# Fitting a minibinder to MATA-HMG

The binder covers a surface of helices and loops on MATA-HMG from Rhizophagus irregularis, where lysines and arginines lie among hydrophobic side chains. All structures and outcomes here are computed, so every change in binding is a forecast rather than a measurement.

Target sequence, possibly one domain of the protein: MAAKRNVPNKQDILNHYDEHLNKINETVDKLLSAIKIGDIPNAIAFLPKSEKKNGHAKRPPNSNILCSNQLMNFGIRKIAENICEKYDYDKQRITILSRQFTGRIWKEIISDETKKYFEYLARDVDNLHKRKYPTYKLVKSARKKKLTFKYLS

Starting binder, 90 residues: SDDDEAKDEKLEDMFTVLDNYEDIEEEYSNELKPELKEELKDKVMELIEEGFSVEDAIEVLKLLKLAVDNEKQEEVLEKIIEELKEILEQ

Predicted starting complex, target first:
């Protein structure tokens, strides 16, 4: 029997963000420094490395996701890991905290100039994606639409 | 575990879906596109096809809901959760 773990509510997550603003700002400073010195990987590094399970190409990341991934690497994931260890949250809360934090950072801290940087990077990724997958469309589950929730029971 | 990694990967896929629609909503209006619900349900079906239960899918959606800071998107997630709960009650 697995031990029960604590479950944060949304307010707990918001409080964790506020309590770690110093480290969050340090992480943003690392991101800004990396952009300035050209240390962010070029667009080819951000192409999806695998296809969907059905063999179709995955959607390329947008600007927010590109920025979020860099923030996670520069320290946000580690902050989330430390919080989960301290409060005995389960492993999946690391992802939840990390993405909630990077989303707020994008909305509240990241400058318009930095957003433009990631918008241009995302455009470069999209252009490479179009060359690798020239017939790519958002392949919705058109065939999977025949499989509705009613078949799950 | 491998199951936790698969759930985490699906969580990341769903975050990508949500974020793409957030940008579109800013351009066109406050109204959410019905395609958001369809794409999220597609991700739920992918999880089920990998062998996870309906209860597992509900858990993943509840986790995703904790990280979402958009009331309209939270409502979509809750509606999907409610639909899955109804399936379990049948």
């Amino acid at each position: 029997m697995a031990a029960k773990r604590n479950v944060p509510n949304k307010q707990d997550i918001l409080n964790h963000y506020d309590e770690h603003l110093n480290k969050i700002n340090e992480t943003v400073d690392k991101l800004l420094s990396a952009i300035k010195i050209g240390d962010i990987p070029n667009a080819i590094a951000f192409l999806p490395k695998s296809e969907k399970k059905n063999g179709h190409a995955k959607r390329p990341p947008n600007s927010n996701i590109l920025c979020s991934n860099q923030l996670m690497n520069f320290g946000i994931r580690k902050i989330a890991e430390n919080i989960c260890e301290k409060y005995d949250y389960d492993k999946q809360r690391i992802t939840i905290l990390s993405r909630q934090f990077t989303g707020r950072i994008w909305k509240e801290i990241i400058s318009d100039e930095t957003k433009k940087y990631f918008e241009y990077l995302a455009r470069d990724v999209d252009n490479l994606h179009k060359r690798k997958y020239p017939t790519y469309k958002l392949v919705k589950s058109a065939r999977k639409k025949k499989l509705t929730f009613k078949y799950l029971s | 575990s491998d199951d936790d990694e698969a759930k985490d990967e699906k969580l990341e896929d769903m975050f990508t879906v949500l974020d793409n629609y957030e940008d579109i909503e800013e351009e066109y209006s406050n109204e959410l596109k019905p395609e958001l619900k369809e794409e999220l349900k597609d991700k739920v079906m992918e999880l089920i096809e990998e062998g996870f239960s309906v209860e597992d899918a509900i858990e993943v959606l509840k986790l995703l809901k904790l990280a979402v800071d958009n009331e309209k998107q939270e409502e979509v997630l809750e509606k999907i959760i409610e639909e899955l709960k109804e399936i379990l009650e049948q």

Every swap is made in the binder, and each variant is built on and compared with the baseline, the best design so far.

## 1. Val68 to Tyr

Val68 sits in a loop, its backbone hydrogen-bonded to the target's Lys10. Does a tyrosine here outperform the baseline?

Prediction: No, it underperforms badly.

No reliable bound arrangement emerges. Tyrosine has the same backbone groups, so its bulky ring may be what the loop cannot accommodate.

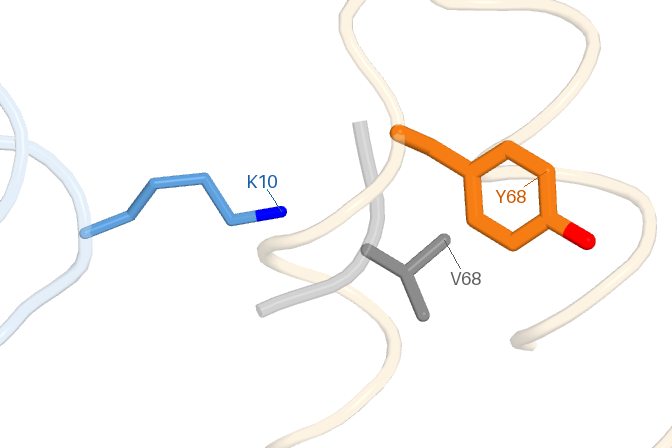
Val68 to Tyr, overlaid on the earlier pose near target Lys10, with the old side chain gray, the new one orange and target residues blue. Only one of the repeated predictions is pictured each time, with dashes for its possible hydrogen bonds; the text counts only contacts that most of the models share.

## 2. Leu66 to Tyr

Leu66, in helix 3, rests against the target's Asn9. Is tyrosine a gain, a loss or a wash?

Prediction: A large loss.

The complex cannot be placed with confidence. A longer, rigid aromatic side chain may fit poorly where leucine sits.

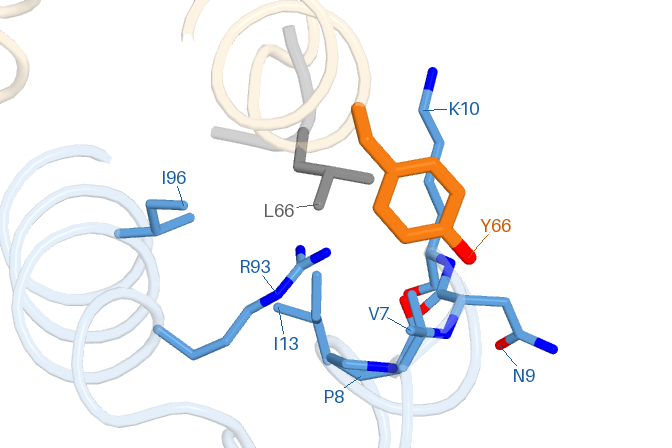
Leu66 to Tyr, with target Asn9, Lys10, Ile13 and Ile96.

## 3. Glu12 to Met, Glu49 to Leu, Glu59 to Tyr, Glu74 to Trp

Glu12 in helix 1 touches target Thr95 and forms a salt bridge with Arg99, while Glu74 in helix 4 pairs with target Lys10. Glu49 in helix 2 and Glu59 in helix 3 have no lasting partners. Where does this variant stand?

Prediction: Behind the baseline.

Met12 keeps Thr95, but both salt bridges disappear, as does the bond from Val68 to target Lys10. Leu49 only grazes target Leu147, Tyr59 hydrogen-bonds to target Asp90, and Trp74 finds no partner. Removing acids that face basic residues is a plausible cost, though no swap is tested alone.

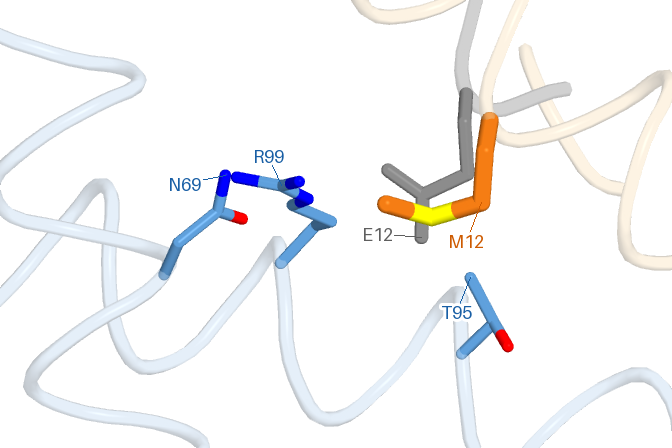
Glu12 to Met, with target Asn69, Thr95 and Arg99.

## 4. Glu5 to Ala, Asp8 to Ser, Asp42 to Glu, Glu50 to Lys

In helix 1, Glu5 brushes target Lys91 and Asp8 hydrogen-bonds to target Thr95. In helix 2, Asp42 has no regular partner and Glu50 brushes target Lys53. Is this set an improvement?

Prediction: No, a big step backward.

The modelled binding position is unreliable. The binder sheds negative charge against a basic target, which may matter, but the blame cannot be assigned.

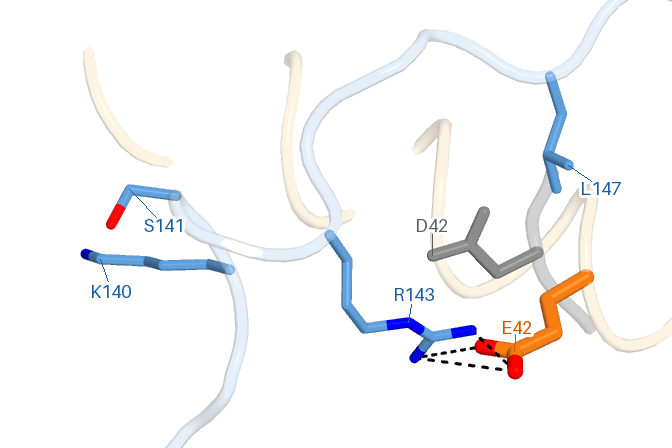
Asp42 to Glu, with target Lys140, Ser141, Arg143 and Leu147.

## 5. Asp19 to Val

Asp19, in helix 1, hydrogen-bonds to target Asn62 and Asn64 and lies against the latter. What does valine do to affinity?

Prediction: It raises it.

Val19 gives up those bonds and nestles against Asn64 and Ile65. Binder Phe15 also reaches Ile65 while leaving target Ile96, and binder Asp69 engages target Lys10 and Gln100. Covering Ile65 with nonpolar atoms probably pays better than holding a charge beside it. This variant becomes the baseline.

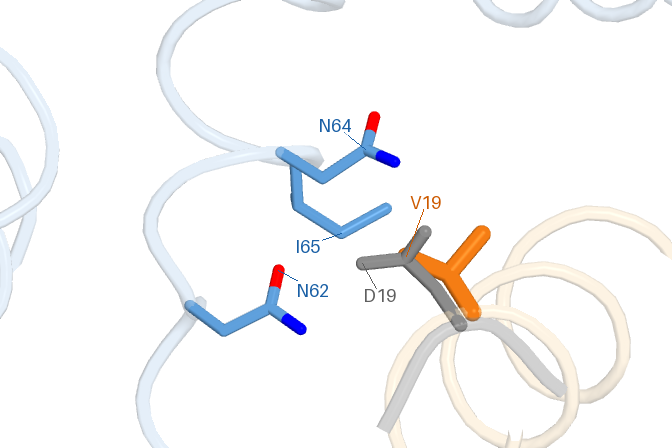
Asp19 to Val, with target Asn62, Asn64 and Ile65.

## 6. Phe15 to Trp

One helical turn away, Phe15 contacts target Ile65 and Arg99. How does binding fare with tryptophan?

Prediction: It improves.

Trp15 keeps both partners and adds target Ser68. The broader ring system likely covers this patch more completely. Trp15 joins Val19 in the baseline.

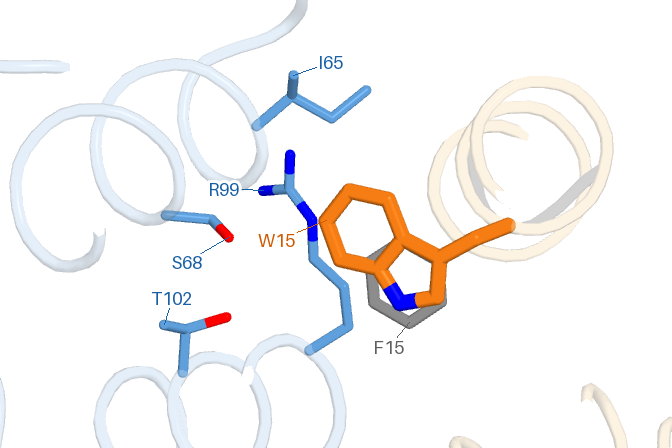
Phe15 to Trp, with target Ile65, Ser68, Arg99 and Thr102.

## 7. Leu64 to Asp

Leu64, in helix 3, only skims target Ile96. Does aspartate outperform it?

Prediction: No, it falls far short.

The binder docks differently, and Asp64 holds no target partner. So faint an original contact hardly explains this. Leucine may instead support the binder's own fold, which a charged side chain could disturb.

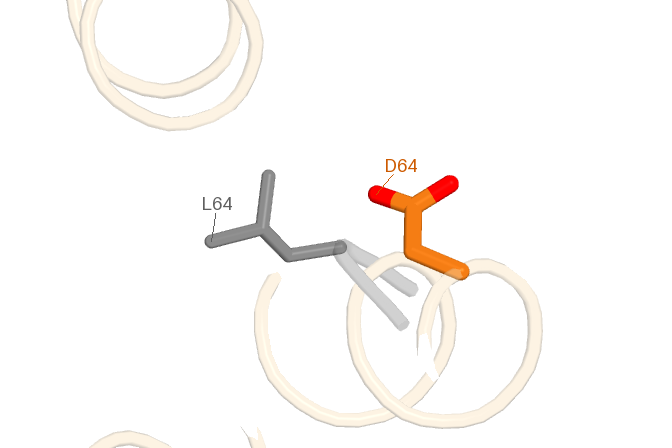
Leu64 to Asp, with the old binder overlaid on the new pose and no target residue close enough to draw.

## 8. Met45 to Ile

Met45, in helix 2, leans on target Phe149 and Leu152. Is isoleucine a gain, a loss or a wash?

Prediction: A wash.

Ile45 keeps Phe149 and trades Leu152 for Leu147. One hydrophobic contact seems about as good as the other. The baseline retains methionine.

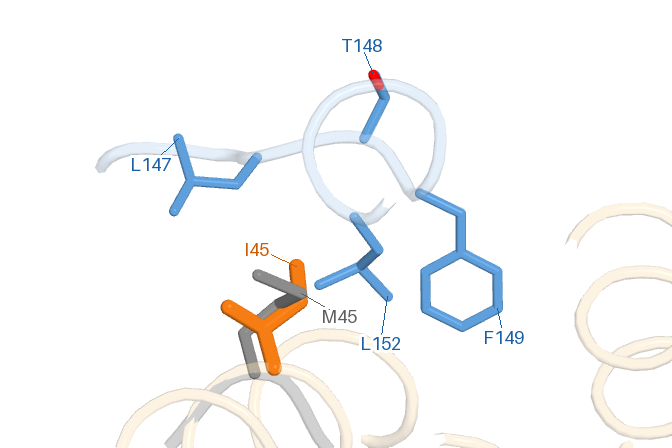
Met45 to Ile, with target Leu147, Phe149 and Leu152.

## 9. Ile87 to Val

From helix 4, Ile87 also meets target Phe149 and Leu152. Where does valine leave the design?

Prediction: Level with the baseline.

Val87 reaches the same residues, suggesting that isoleucine's extra carbon contributes little. The swap is not kept.

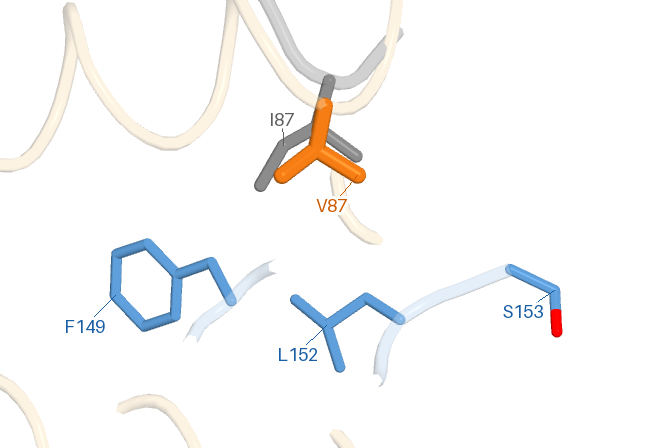
Ile87 to Val, with target Phe149, Leu152 and Ser153.

## 10. Asn20 to Gln

Asn20, in helix 1, lies against target Arg59 and hydrogen-bonds to Asn62. Is glutamine an improvement?

Prediction: No, it is on par.

Gln20 hydrogen-bonds to Arg59 and the backbone of target Pro60, and touches Ile65. However, binder Trp15 loses Ile65 and binder Glu22 loses its salt bridge with target Lys107. Gains and losses apparently cancel, and Asn20 stays.

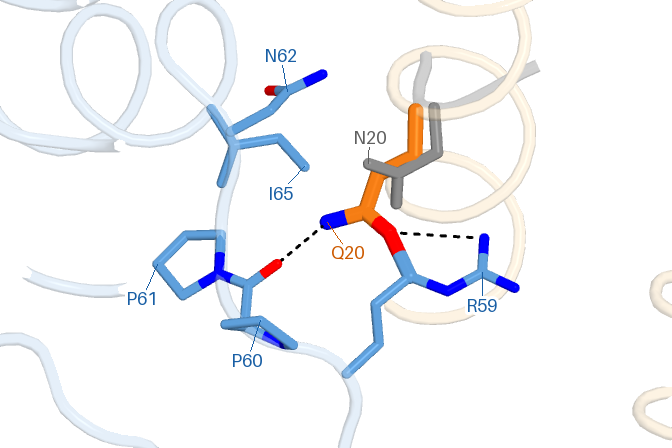
Asn20 to Gln, with target Arg59, Pro60, Asn62 and Ile65.

## 11. Asp4 to Glu

Asp4, early in helix 1, just brushes target Gln92. What does the longer acid do to affinity?

Prediction: It leaves it about unchanged.

Glu4 grazes target Lys91 and Gln92, and binder Glu50 gains a salt bridge with target Lys53. Keeping the same charge at the rim probably changes little. The baseline stands.

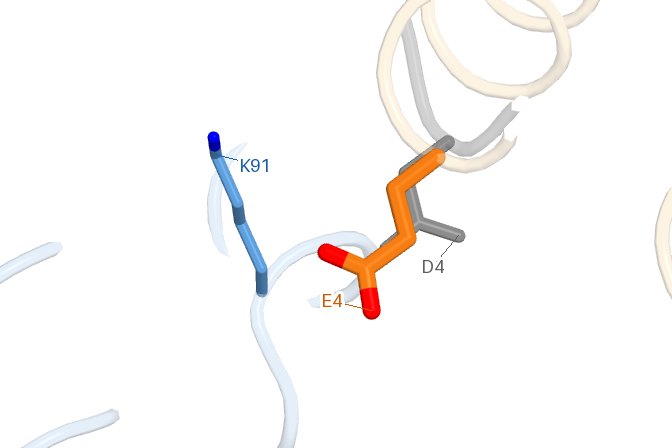
Asp4 to Glu, with target Lys91.

## 12. Leu11 to Gln, Lys41 to Tyr, Ile48 to Phe, Leu66 to His

Leu11 in helix 1 touches target Ile96, while Lys41 and Ile48 in helix 2 touch target Phe149 and Leu152, respectively. Leu66 now contacts target Asn9, Lys10 and Ile13, and its backbone bonds to Gln100. How does binding fare?

Prediction: It is severely impaired.

The binder shifts to another pose. Phe48 lands on target Thr95, Ile96 and Arg99, Gln11 keeps only glancing contacts, and Tyr41 and His66 have nothing stable. Disturbing several packing sites together may undo the original fit.

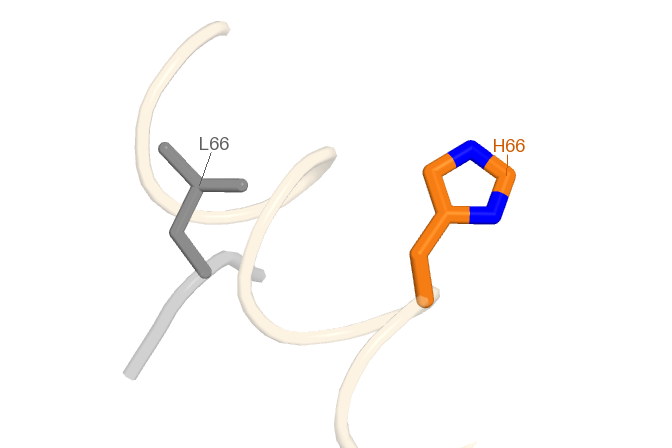
Leu66 to His, with the old binder overlaid on the new pose and no target residue close enough to draw.

## 13. Leu11 to Ile, Leu18 to Ala, Glu27 to Lys, Asp42 to Glu

Leu11 rests on target Ile96. Leu18 and Glu27 in helix 1, like Asp42 in helix 2, make no persistent target contact. Does this combination outperform the baseline?

Prediction: Yes, it does.

Ile11 keeps Ile96, and Ala18 remains unengaged. Lys27 forms a salt bridge with target Asp126, while Glu42 pairs with target Lys144 and touches Leu147. The new charge pairs may explain the gain, although no swap is isolated. Glu42 also appears in variant 4, so a swap cannot be judged by its group alone. All four enter the baseline.

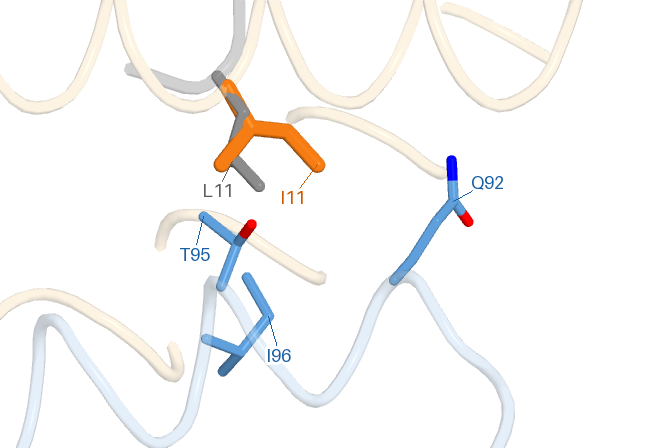
Leu11 to Ile, with target Gln92, Thr95 and Ile96.

## 14. Trp15 to Lys, Glu35 to Phe, Lys41 to Ala, Val68 to Phe

Trp15 covers target Ile65, Ser68 and Arg99, and Glu35, in a loop, pairs with target Lys146. Lys41 lies along target Leu147 and Phe149, bonding to the former's backbone. Val68's backbone bonds to target Lys10 and Gln100. Is this a gain, a loss or a wash?

Prediction: A heavy loss.

No trustworthy complex results. Lys15 would put positive charge beside Arg99, and Phe68 echoes the ring in variant 1, but any of these swaps could contribute.

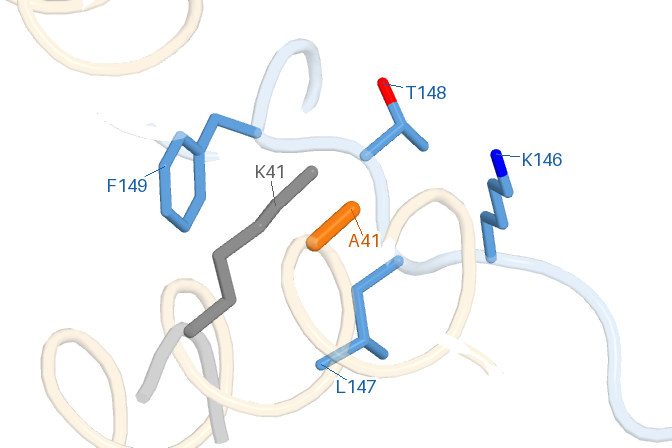
Lys41 to Ala, overlaid on the earlier pose, with target Lys146, Leu147, Thr148 and Phe149.

## 15. Trp15 to Tyr, Glu38 to Gln, Glu50 to Met, Ile87 to Val

Trp15 again starts on target Ile65, Ser68 and Arg99. In helix 2, Glu38 touches target Lys146 and bonds to Leu147's backbone, while Glu50 skims target Lys53. Ile87 now meets target Phe149, Lys150, Leu152 and Ser153. Where does this variant stand?

Prediction: Far behind the baseline.

Tyr15 gains a bond to Arg99's backbone but loses Ser68. Gln38 merely rests on Leu147, Met50 has no partner, and Val87 keeps only Phe149 and Leu152. Since Val87 alone is neutral on an earlier baseline, the smaller ring and the lost acids are likelier suspects.

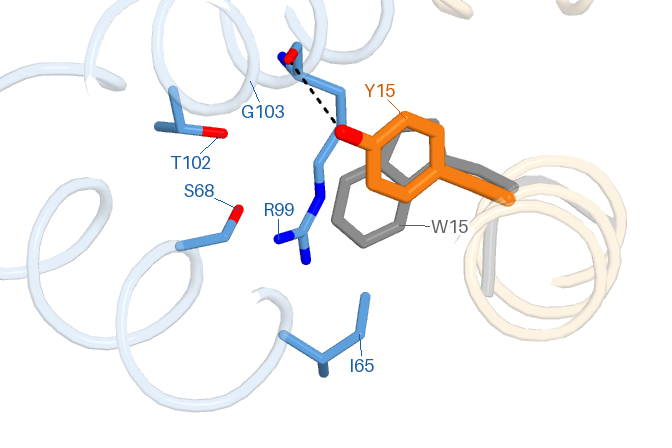
Trp15 to Tyr, with target Ile65, Ser68, Arg99 and Thr102.

## What this target wants

Variant 13 is the best overall, predicted to bind far better than the start through a confidently modelled interface. It carries Leu11 to Ile, Phe15 to Trp, Leu18 to Ala, Asp19 to Val, Glu27 to Lys and Asp42 to Glu.

Final binder: SDDDEAKDEKIEDMWTVAVNYEDIEEKYSNELKPELKEELKEKVMELIEEGFSVEDAIEVLKLLKLAVDNEKQEEVLEKIIEELKEILEQ

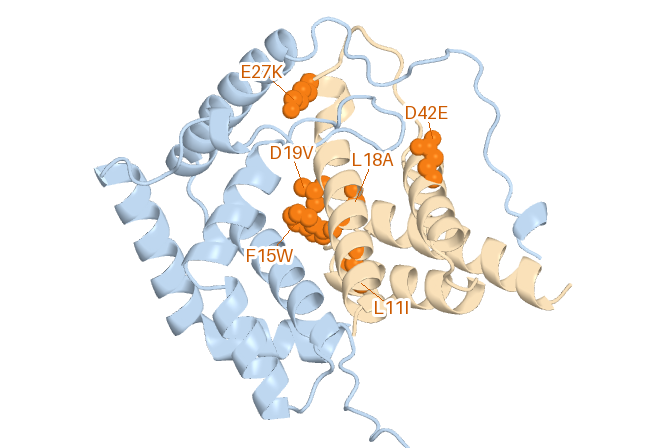
The final complex, with the target pale blue, the binder pale orange and side chains that differ from the start as orange spheres.

The predictions favor a hydrophobic face on binder helix 1: an aliphatic residue at 11 for target Ile96, and tryptophan at 15 and valine at 19 around target Ile65. The last two have the clearest support, each being tested alone. Binder Val44, Met45, Ile48, Leu84 and Ile87 gather around target Phe149 and Leu152, with some latitude in shape at 45 and 87.

Around these patches, the favored design matches charges. Binder Glu12, Glu35, Glu42 and Glu74 face target Arg99, Lys146, Lys144 and Lys10, respectively, and binder Lys27 faces target Asp126. Binder Leu66 and Val68 use their backbones to hold target Lys10 and Gln100. The predictions argue against aromatic rings at binder positions 66 and 68, aspartate at 64 and, more tentatively, removing several acids at once from a binder facing so basic a surface.